Fitting a nanobody to NADH-quinone oxidoreductase subunit C

A helical phenylalanine, the first of an adjacent pair, stood out on the target, subunit C of NADH-quinone oxidoreductase from Bacillota. All three binding loops of the starting nanobody met at its ring. Every structure and binding effect described here was predicted by computer, and nothing was measured.

Target sequence: MREYQISKAELKSRVRELIDGTARFIAATCLDLGDAFEVVYHFNDGNNEVVNLRMKVGKDEEVPSISSLVLSAALMENEMREFFGIKIVDIAIDFKNRMLLSEESPKTPLLKQQAES

Starting nanobody: QVQLVETGGGLVQAGGSLRLSCAASGRTRSFSFYAWFRQAPGTEREFVALIARRGKTLYADSVKGRFVISRDNDKNMAYLQMNSLKSEDTAIYYCGAANAVMLGGITSPSQYEYWGQGTQVTVSS

In silico complex, binder last:
């Protein structure tokens, strides 16, 4: 397992590097630390090794969504925003795009938890 | 050390109401999430409702419109108001609490680190 402590400014570039390689998004974890949030984006690197991008953000800090790079993260980011109140911006709203994607969502791909296979 | 205690269970006629309480002790900061789960004999523990510290709620379809979850963060309490009770609501009800969750799985019992011992709710017809 590899852990990377990153900033919000690095987030999208680090995600792009992972998915341009062999990595695939697994899930996101959120923890409310009291005066900040800790967010972890979990990836599998294609060799069954977990890669974690860990980020601490202030309660009022805006955080860019990774859903433009990894669409499956959009639902988890929506949950993070709804339940924790973290200010994630520019989340792709693919439920509306479901009609443009010809019902790719009927199996709730935005709700699926990506598990290692 | 954290301890959760449920109260308010009992026997009630179908169509009746009960209010469950969950008291948390052993910490000064309220949990990010409280949730109620239930388990009838021979079944798996089933999600009922959850409430985030900020007040956002989620309900199982089977209880929507009948049950109301709430919390009091200053008192470290969570509540479940159960109305229009049916015989299929008979179960042991458990309060769970969590500070960190894996998104996409917040209704799974595995996300909750702390649990009470449960309170029996029995709905007679």
């Amino acid at each position: 397992m590899r852990e990377y402590q990153i900033s919000k400014a690095e987030l999208k570039s680090r995600v792009r590097e992972l998915i341009d390689g062999t990595a695939r998004f697994i899930a996101a974890t959120c923890l409310d630390l009291g005066d900040a949030f800790e967010v972890v984006y979990h990836f599998n690197d294609g060799n069954n090794e977990v890669v974690n991008l860990r980020m601490k953000v202030g309660k009022d800090e805006e955080v860019p969504s990774i859903s433009s790079l990894v669409l499956s993260a959009a639902l988890m980011e929506n949950e993070m925003r709804e339940f924790f109140g973290i200010k994630i911006v520019d989340i792709a709203i693919d439920f509306k795009n479901r009609m443009l994607l010809s019902e790719e969502s009927p199996k709730t791909p935005l709700l699926k938890q990506q598990a290692e296979s | 050390q954290v301890q959760l205690v449920e109260t308010g269970g009992g026997l009630v006629q179908a169509g009746g109401s009960l209010r469950l309480s969950c008291a948390a002790s052993g910490r000064t900061r309220s949990f990010s999430f409280y949730a109620w789960f239930r388990q009838a004999p021979g079944t798996e523990r089933e999600f009922v409702a959850l409430i985030a510290r900020r007040g956002k709620t989620l309900y199982a379809d089977s209880v929507k419109g009948r049950f109301v979850i709430s919390r009091d963060n200053d008192k470290n309490m969570a509540y479940l108001q159960m109305n229009s009770l049916k015989s299929e609501d008979t179960a042991i009800y458990y309060c769970g609490a969590a500070n960190a969750v894996m998104l996409g799985g917040i209704t799974s019992p595995s996300q909750y680190e702390y649990w009470g011992q449960g309170t029996q709710v029995t709905v007679s017809s």

Numbering runs sequentially along each chain, without an antibody scheme. That phenylalanine was the target's F83, surrounded by the binder's F33, L50, A52, K56 and I106. Nearby, CDR3 made backbone hydrogen bonds to the target strand at A28 and C30. A script chose the mutations, and each step was compared with the reference, meaning the best design so far.

The first step, F33->H, ranked far lower than the starting design. This CDR1 phenylalanine had rested against the target's F83 and F84, and with histidine there was no reliable model of the complex. A smaller, more polar ring was probably a poor partner for the hydrophobic pair.

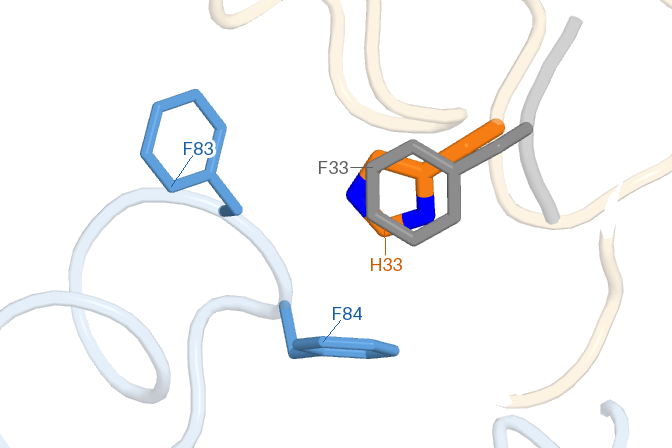
F33->H near the target's F83 and F84, with the old side chain gray, the new one orange and target residues blue. Here and below, any dashes link polar atoms that lie close in one sampled model; some don't hold up in repeat predictions, and the text doesn't count them.

L103->Y/G104->L also ranked far lower. In CDR3, L103 had lain between the target's strand and its helical M76, E79 and M80, while the backbone of G104 hydrogen-bonded to E79. The variant could not be placed with confidence. Crowding is a plausible cause, though either mutation could have been responsible.

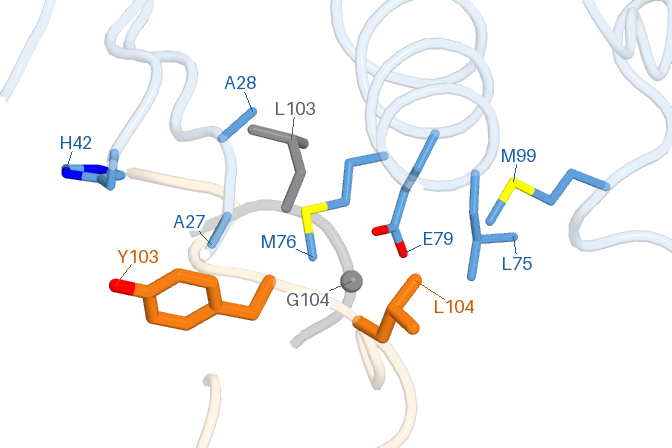
L103->Y/G104->L with target residues including A28, M76 and E79.

With S32->A/R53->K, the design ranked higher and became the reference. In CDR1, alanine only grazed the target's D32 and F84, as serine had. In CDR2, lysine kept arginine's salt bridge to D32 but lost its packing there. The binder shifted, and its N99 gained a backbone hydrogen bond with D32, which may explain the improvement.

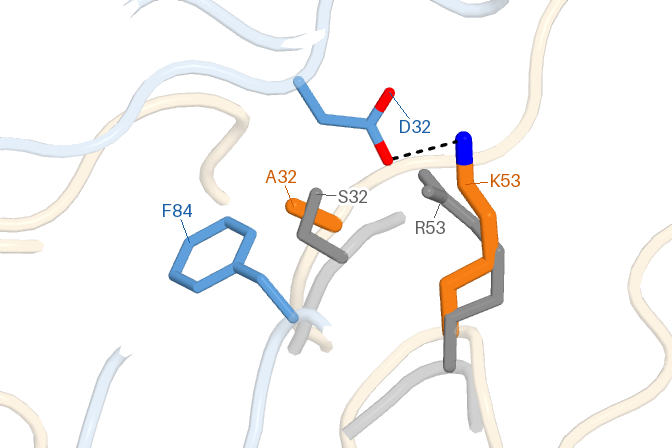
S32->A/R53->K beside the target's D32 and F84.

A32->L/K53->Y/I106->F came out far lower. L32 now pressed against the target's D32 and F84, and F106 in CDR3 reached E79 as well as F83. But Y53 made no lasting contact, so the lysine's salt bridge was gone, and the pose moved. The extra bulk apparently did not compensate for those changes.

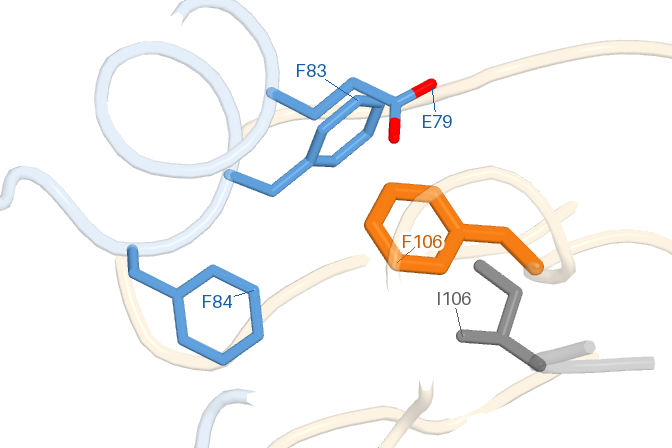
I106->F with the target's E79, F83 and F84.

Next came A52->F/R54->K/G104->D, which ranked far lower and gave no dependable pose. In CDR2, A52 had touched the target's F83, while R54 had covered F83 to G85 and hydrogen-bonded to the backbone of E82. A large ring at 52 may not have fitted, and an aspartate at 104 may have been repelled by the target's E79.

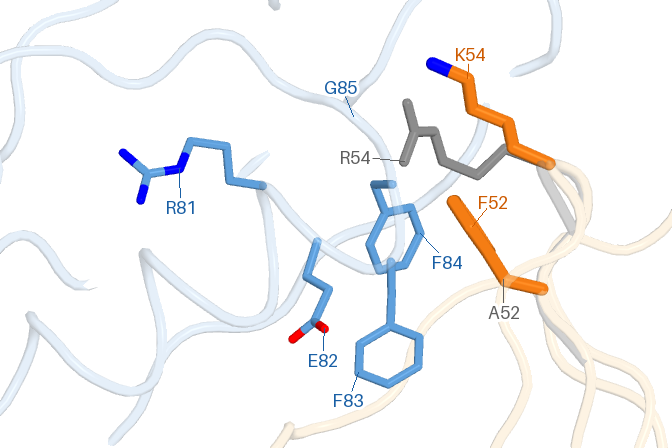
A52->F/R54->K, overlaid on the earlier pose, near the target's E82 to G85.

R29->Y/A52->M/L103->V likewise ranked far lower. R29 in CDR1 had lain along the target's L33 and G34, hydrogen-bonding to the L33 backbone. The mutations removed that arginine, enlarged the alanine beside F83 and shortened the leucine between strand and helix. With no trustworthy pose, their effects could not be separated.

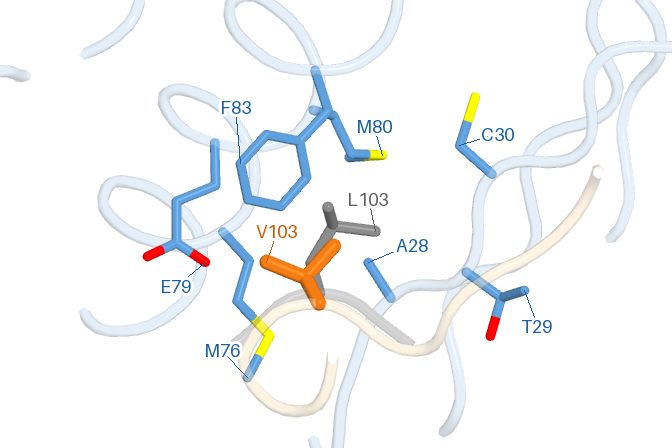
L103->V among target residues including A28, M76, E79 and M80.

The single mutation A100->D ranked lower. This CDR3 position touched the target's L31 both before and after, while the binder's L103 lost contact with T29. A short side chain holding its charge close to a leucine may have been unfavorable.

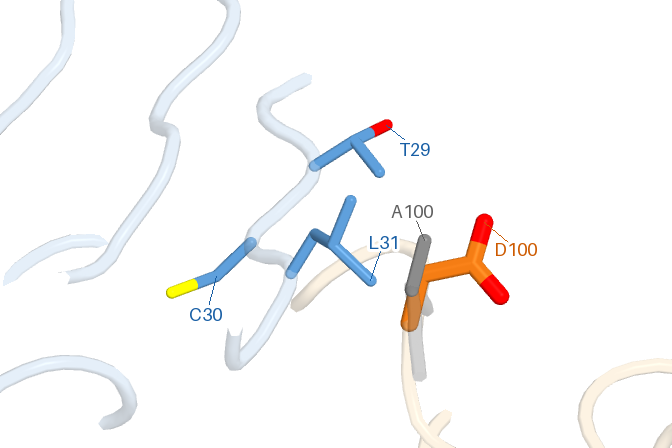
A100->D beside the target's T29, C30 and L31.

F33->W/V101->F fell far lower in the ranking and left the binder's position uncertain. Both original residues had touched the target's F84, and V101 in CDR3 had also made a backbone hydrogen bond with C30. Enlarging both probably overfilled the space they shared.

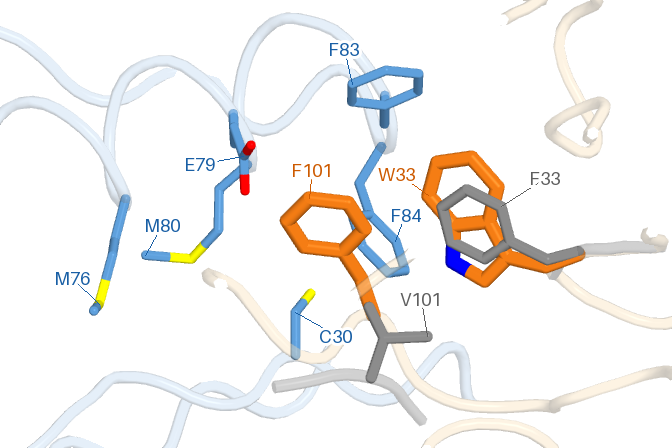
F33->W/V101->F, overlaid on the earlier pose, near the target's C30, F83 and F84.

A100->E ranked higher and was carried forward. Glutamate kept alanine's contact with the target's L31 and extended to T29. One methylene longer than aspartate, it could presumably lie along the strand while holding its charge farther out. The binder's L103 again lost T29, so that loss alone seems not to explain the aspartate result.

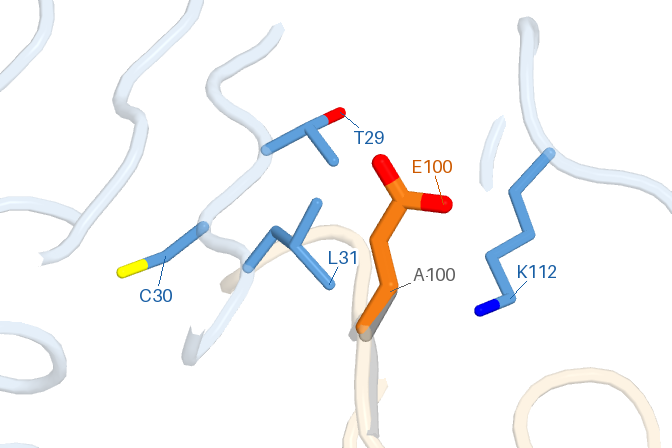
A100->E, with the old binder overlaid on the new pose, near the target's T29, L31 and K112.

E100->Q ranked about level, and the reference kept its glutamate. Glutamine touched the same target residues, T29 and L31, although the binder's R54 lost contact with F84. Together, the variants at 100 suggested that reach mattered more than negative charge.

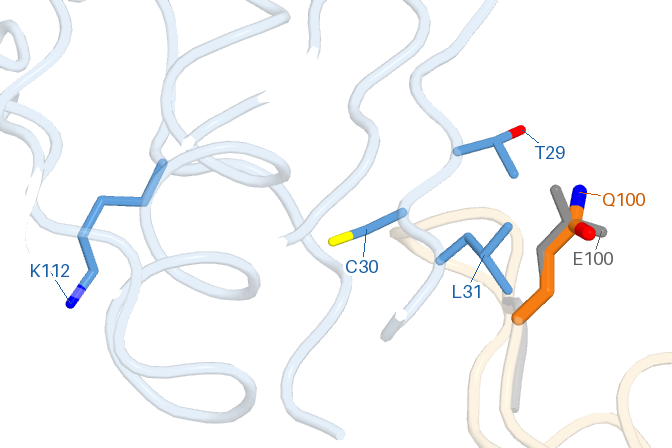
E100->Q near the target's T29, L31 and K112.

L50->F/L103->K/Y112->D ranked far lower. The binder took up a different pose, in which position 50 of CDR2 had left the target's F83 for L75, I93 and F95. K103 lost all of leucine's regular contacts, and D112 in CDR3 met the target's R24, where tyrosine had had no partner. Burying a lysine beside the target's methionines would be costly and may have contributed.

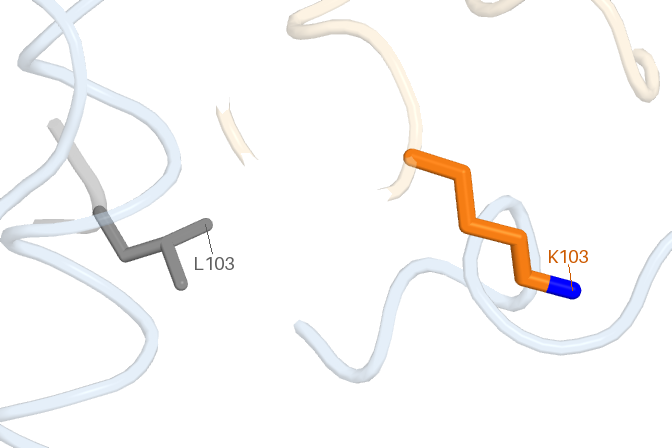
L103->K, with the old binder overlaid on the new pose and no target residue close enough to draw.

T57->S left the ranking essentially unchanged and was not kept. This CDR2 threonine had only brushed the target's F83, and serine made no consistent contact. The binder's R29 also lost its hydrogen bond to the target's L33, at no evident cost.

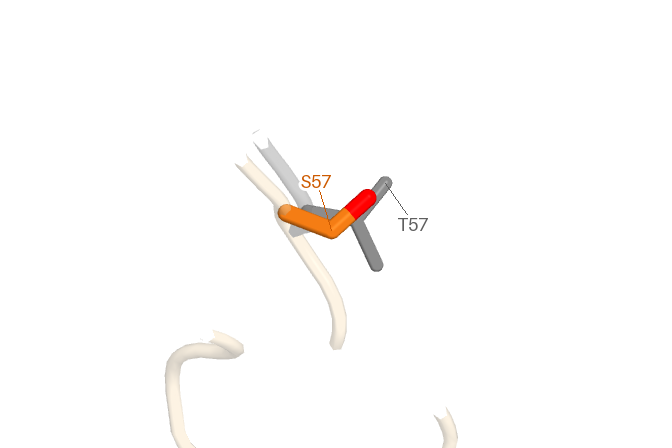
T57->S, with no target residue close enough to draw.

R29->L ranked lower. Arginine had supplied both a hydrogen bond and packing at the target's L33 and G34 loop, whereas leucine held on to neither and the pose shifted. That loop seemed better served by a long side chain with a polar tip.

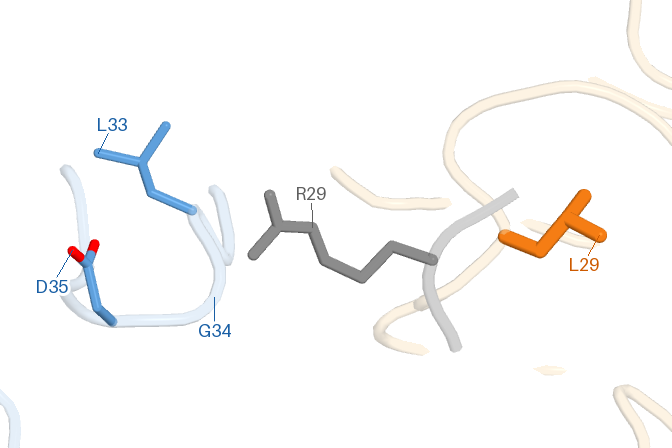
R29->L near the target's L33, G34 and D35.

Y112->L dropped the design far lower. Neither residue had a persistent contact with the target, and the binder's L103 lost its contact with E79. The contacts do little to explain so large a fall, though the tyrosine may have supported the shape of CDR3.

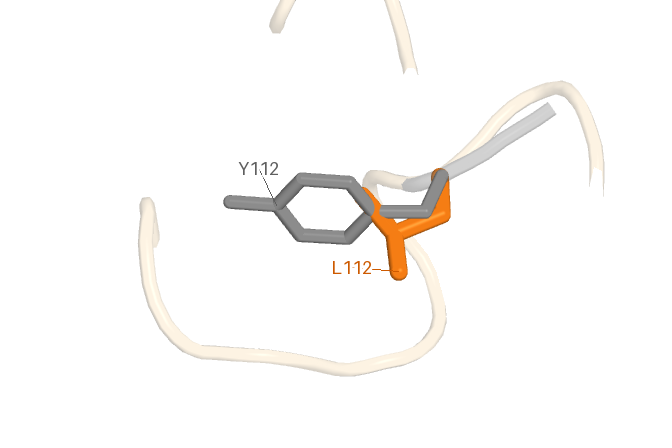
Y112->L, with no target residue close enough to draw.

N99->D/I106->L ranked higher, giving a new reference. Both CDR3 positions kept their roles, with D99 making the backbone hydrogen bond to the target's D32 and L106 lying against F83. As the pose adjusted, the binder's R29 traded its hydrogen bond to L33 for a salt bridge with D32. The gain may have come from this resettling, and could not be assigned to either mutation.

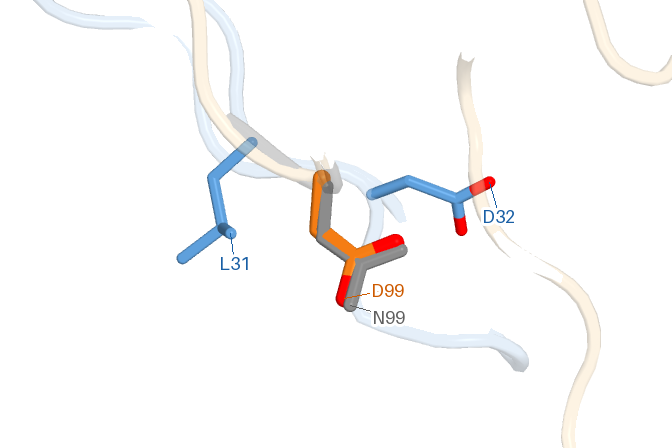
N99->D, with the old binder overlaid on the new pose, beside the target's L31 and D32.

For R29->K/A32->R/G55->Y, the ranking was far lower. K29 lost arginine's hold on the target's D32 to G34. Where alanine had simply touched D32, R32 formed a salt bridge, reached F84 and hydrogen-bonded to the F83 backbone, but also approached the target's positively charged K59. Position 55 in CDR2 stayed off the interface. Repulsion and the loss of R29 may have outweighed the new bonds.

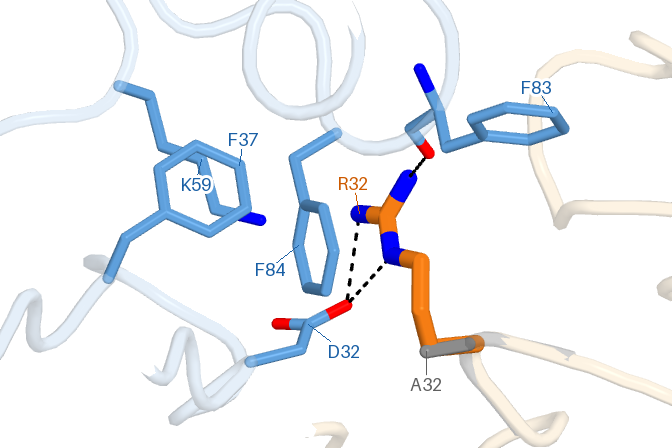
A32->R, with the old binder overlaid on the new pose, near the target's D32, K59, F83 and F84.

L103->D ranked far lower. Leucine had touched the target's A28, C30, M76, E79 and M80 and made a backbone hydrogen bond with A28. Aspartate retained only M76, and the binder's R29 lost its salt bridge too. This mutation isolated the position, and suggested that a short acid is badly suited to a largely hydrophobic pocket bordered by glutamate.

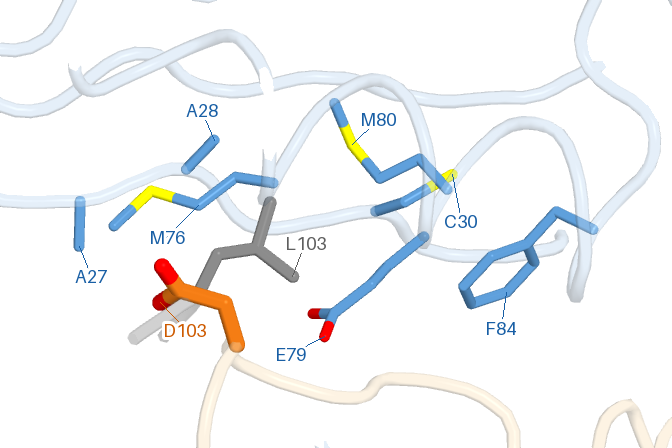
L103->D among target residues including A28, M76, E79 and M80.

S30->P/R54->I/L103->M ranked higher and replaced the reference. Position 30 in CDR1 remained off the interface. R54 had by then touched only the target's G85, whereas I54 lay against F83 and F84. M103 kept the A28 backbone bond and the M76, E79 and M80 contacts, giving up packing on A28 and C30 but reaching F84. Better coverage of the phenylalanines may have outweighed the loss of R29's salt bridge, though no mutation was tested alone.

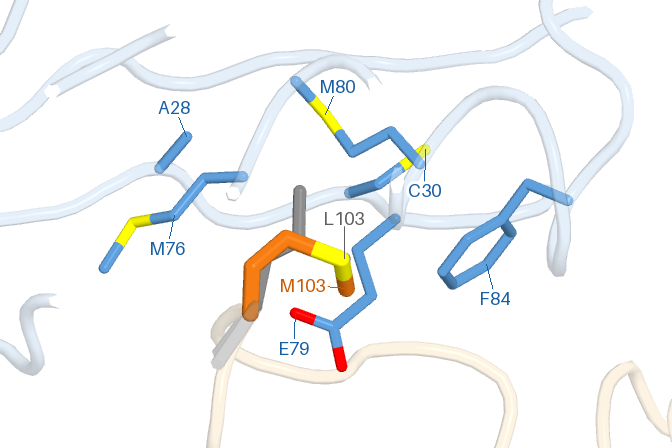
L103->M among target residues including M76, E79, M80 and F84.

That design was the best overall. It carried S30->P/S32->A/R53->K/R54->I/N99->D/A100->E/L103->M/I106->L and ranked far higher than the start, with a confidently predicted interface.

Final nanobody: QVQLVETGGGLVQAGGSLRLSCAASGRTRPFAFYAWFRQAPGTEREFVALIAKIGKTLYADSVKGRFVISRDNDKNMAYLQMNSLKSEDTAIYYCGAADEVMMGGLTSPSQYEYWGQGTQVTVSS

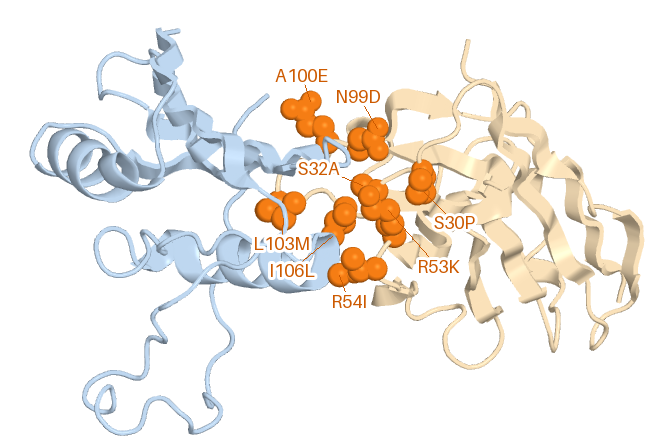
The final complex, with the target pale blue, the binder pale orange and side chains that differ from the start as orange spheres.

For this target, the predictions favor hydrophobic cover over F83 and F84, supplied by the binder's F33, L50, I54, V101 and L106. They favor a flexible, nonpolar side chain such as methionine or leucine at binder position 103, against the target's M76, E79 and M80. The CDR3 backbone at 99, 101 and 103 pairs with the target's D32, C30 and A28, while G104 bonds to E79.

Around that core, the favored designs had glutamate or glutamine at 100 to span the target's T29 and L31, arginine at 29 along the L33 and G34 loop, and a positive residue at 53 facing D32. They also kept the binder's Y112, despite its lack of direct contact.

The clearest things to avoid are histidine at binder position 33, aspartate at 100 or 103, and leucine at 29 or 112. Large side chains at 32, 52, 101 and 104 also look unpromising, although they appeared only alongside other mutations.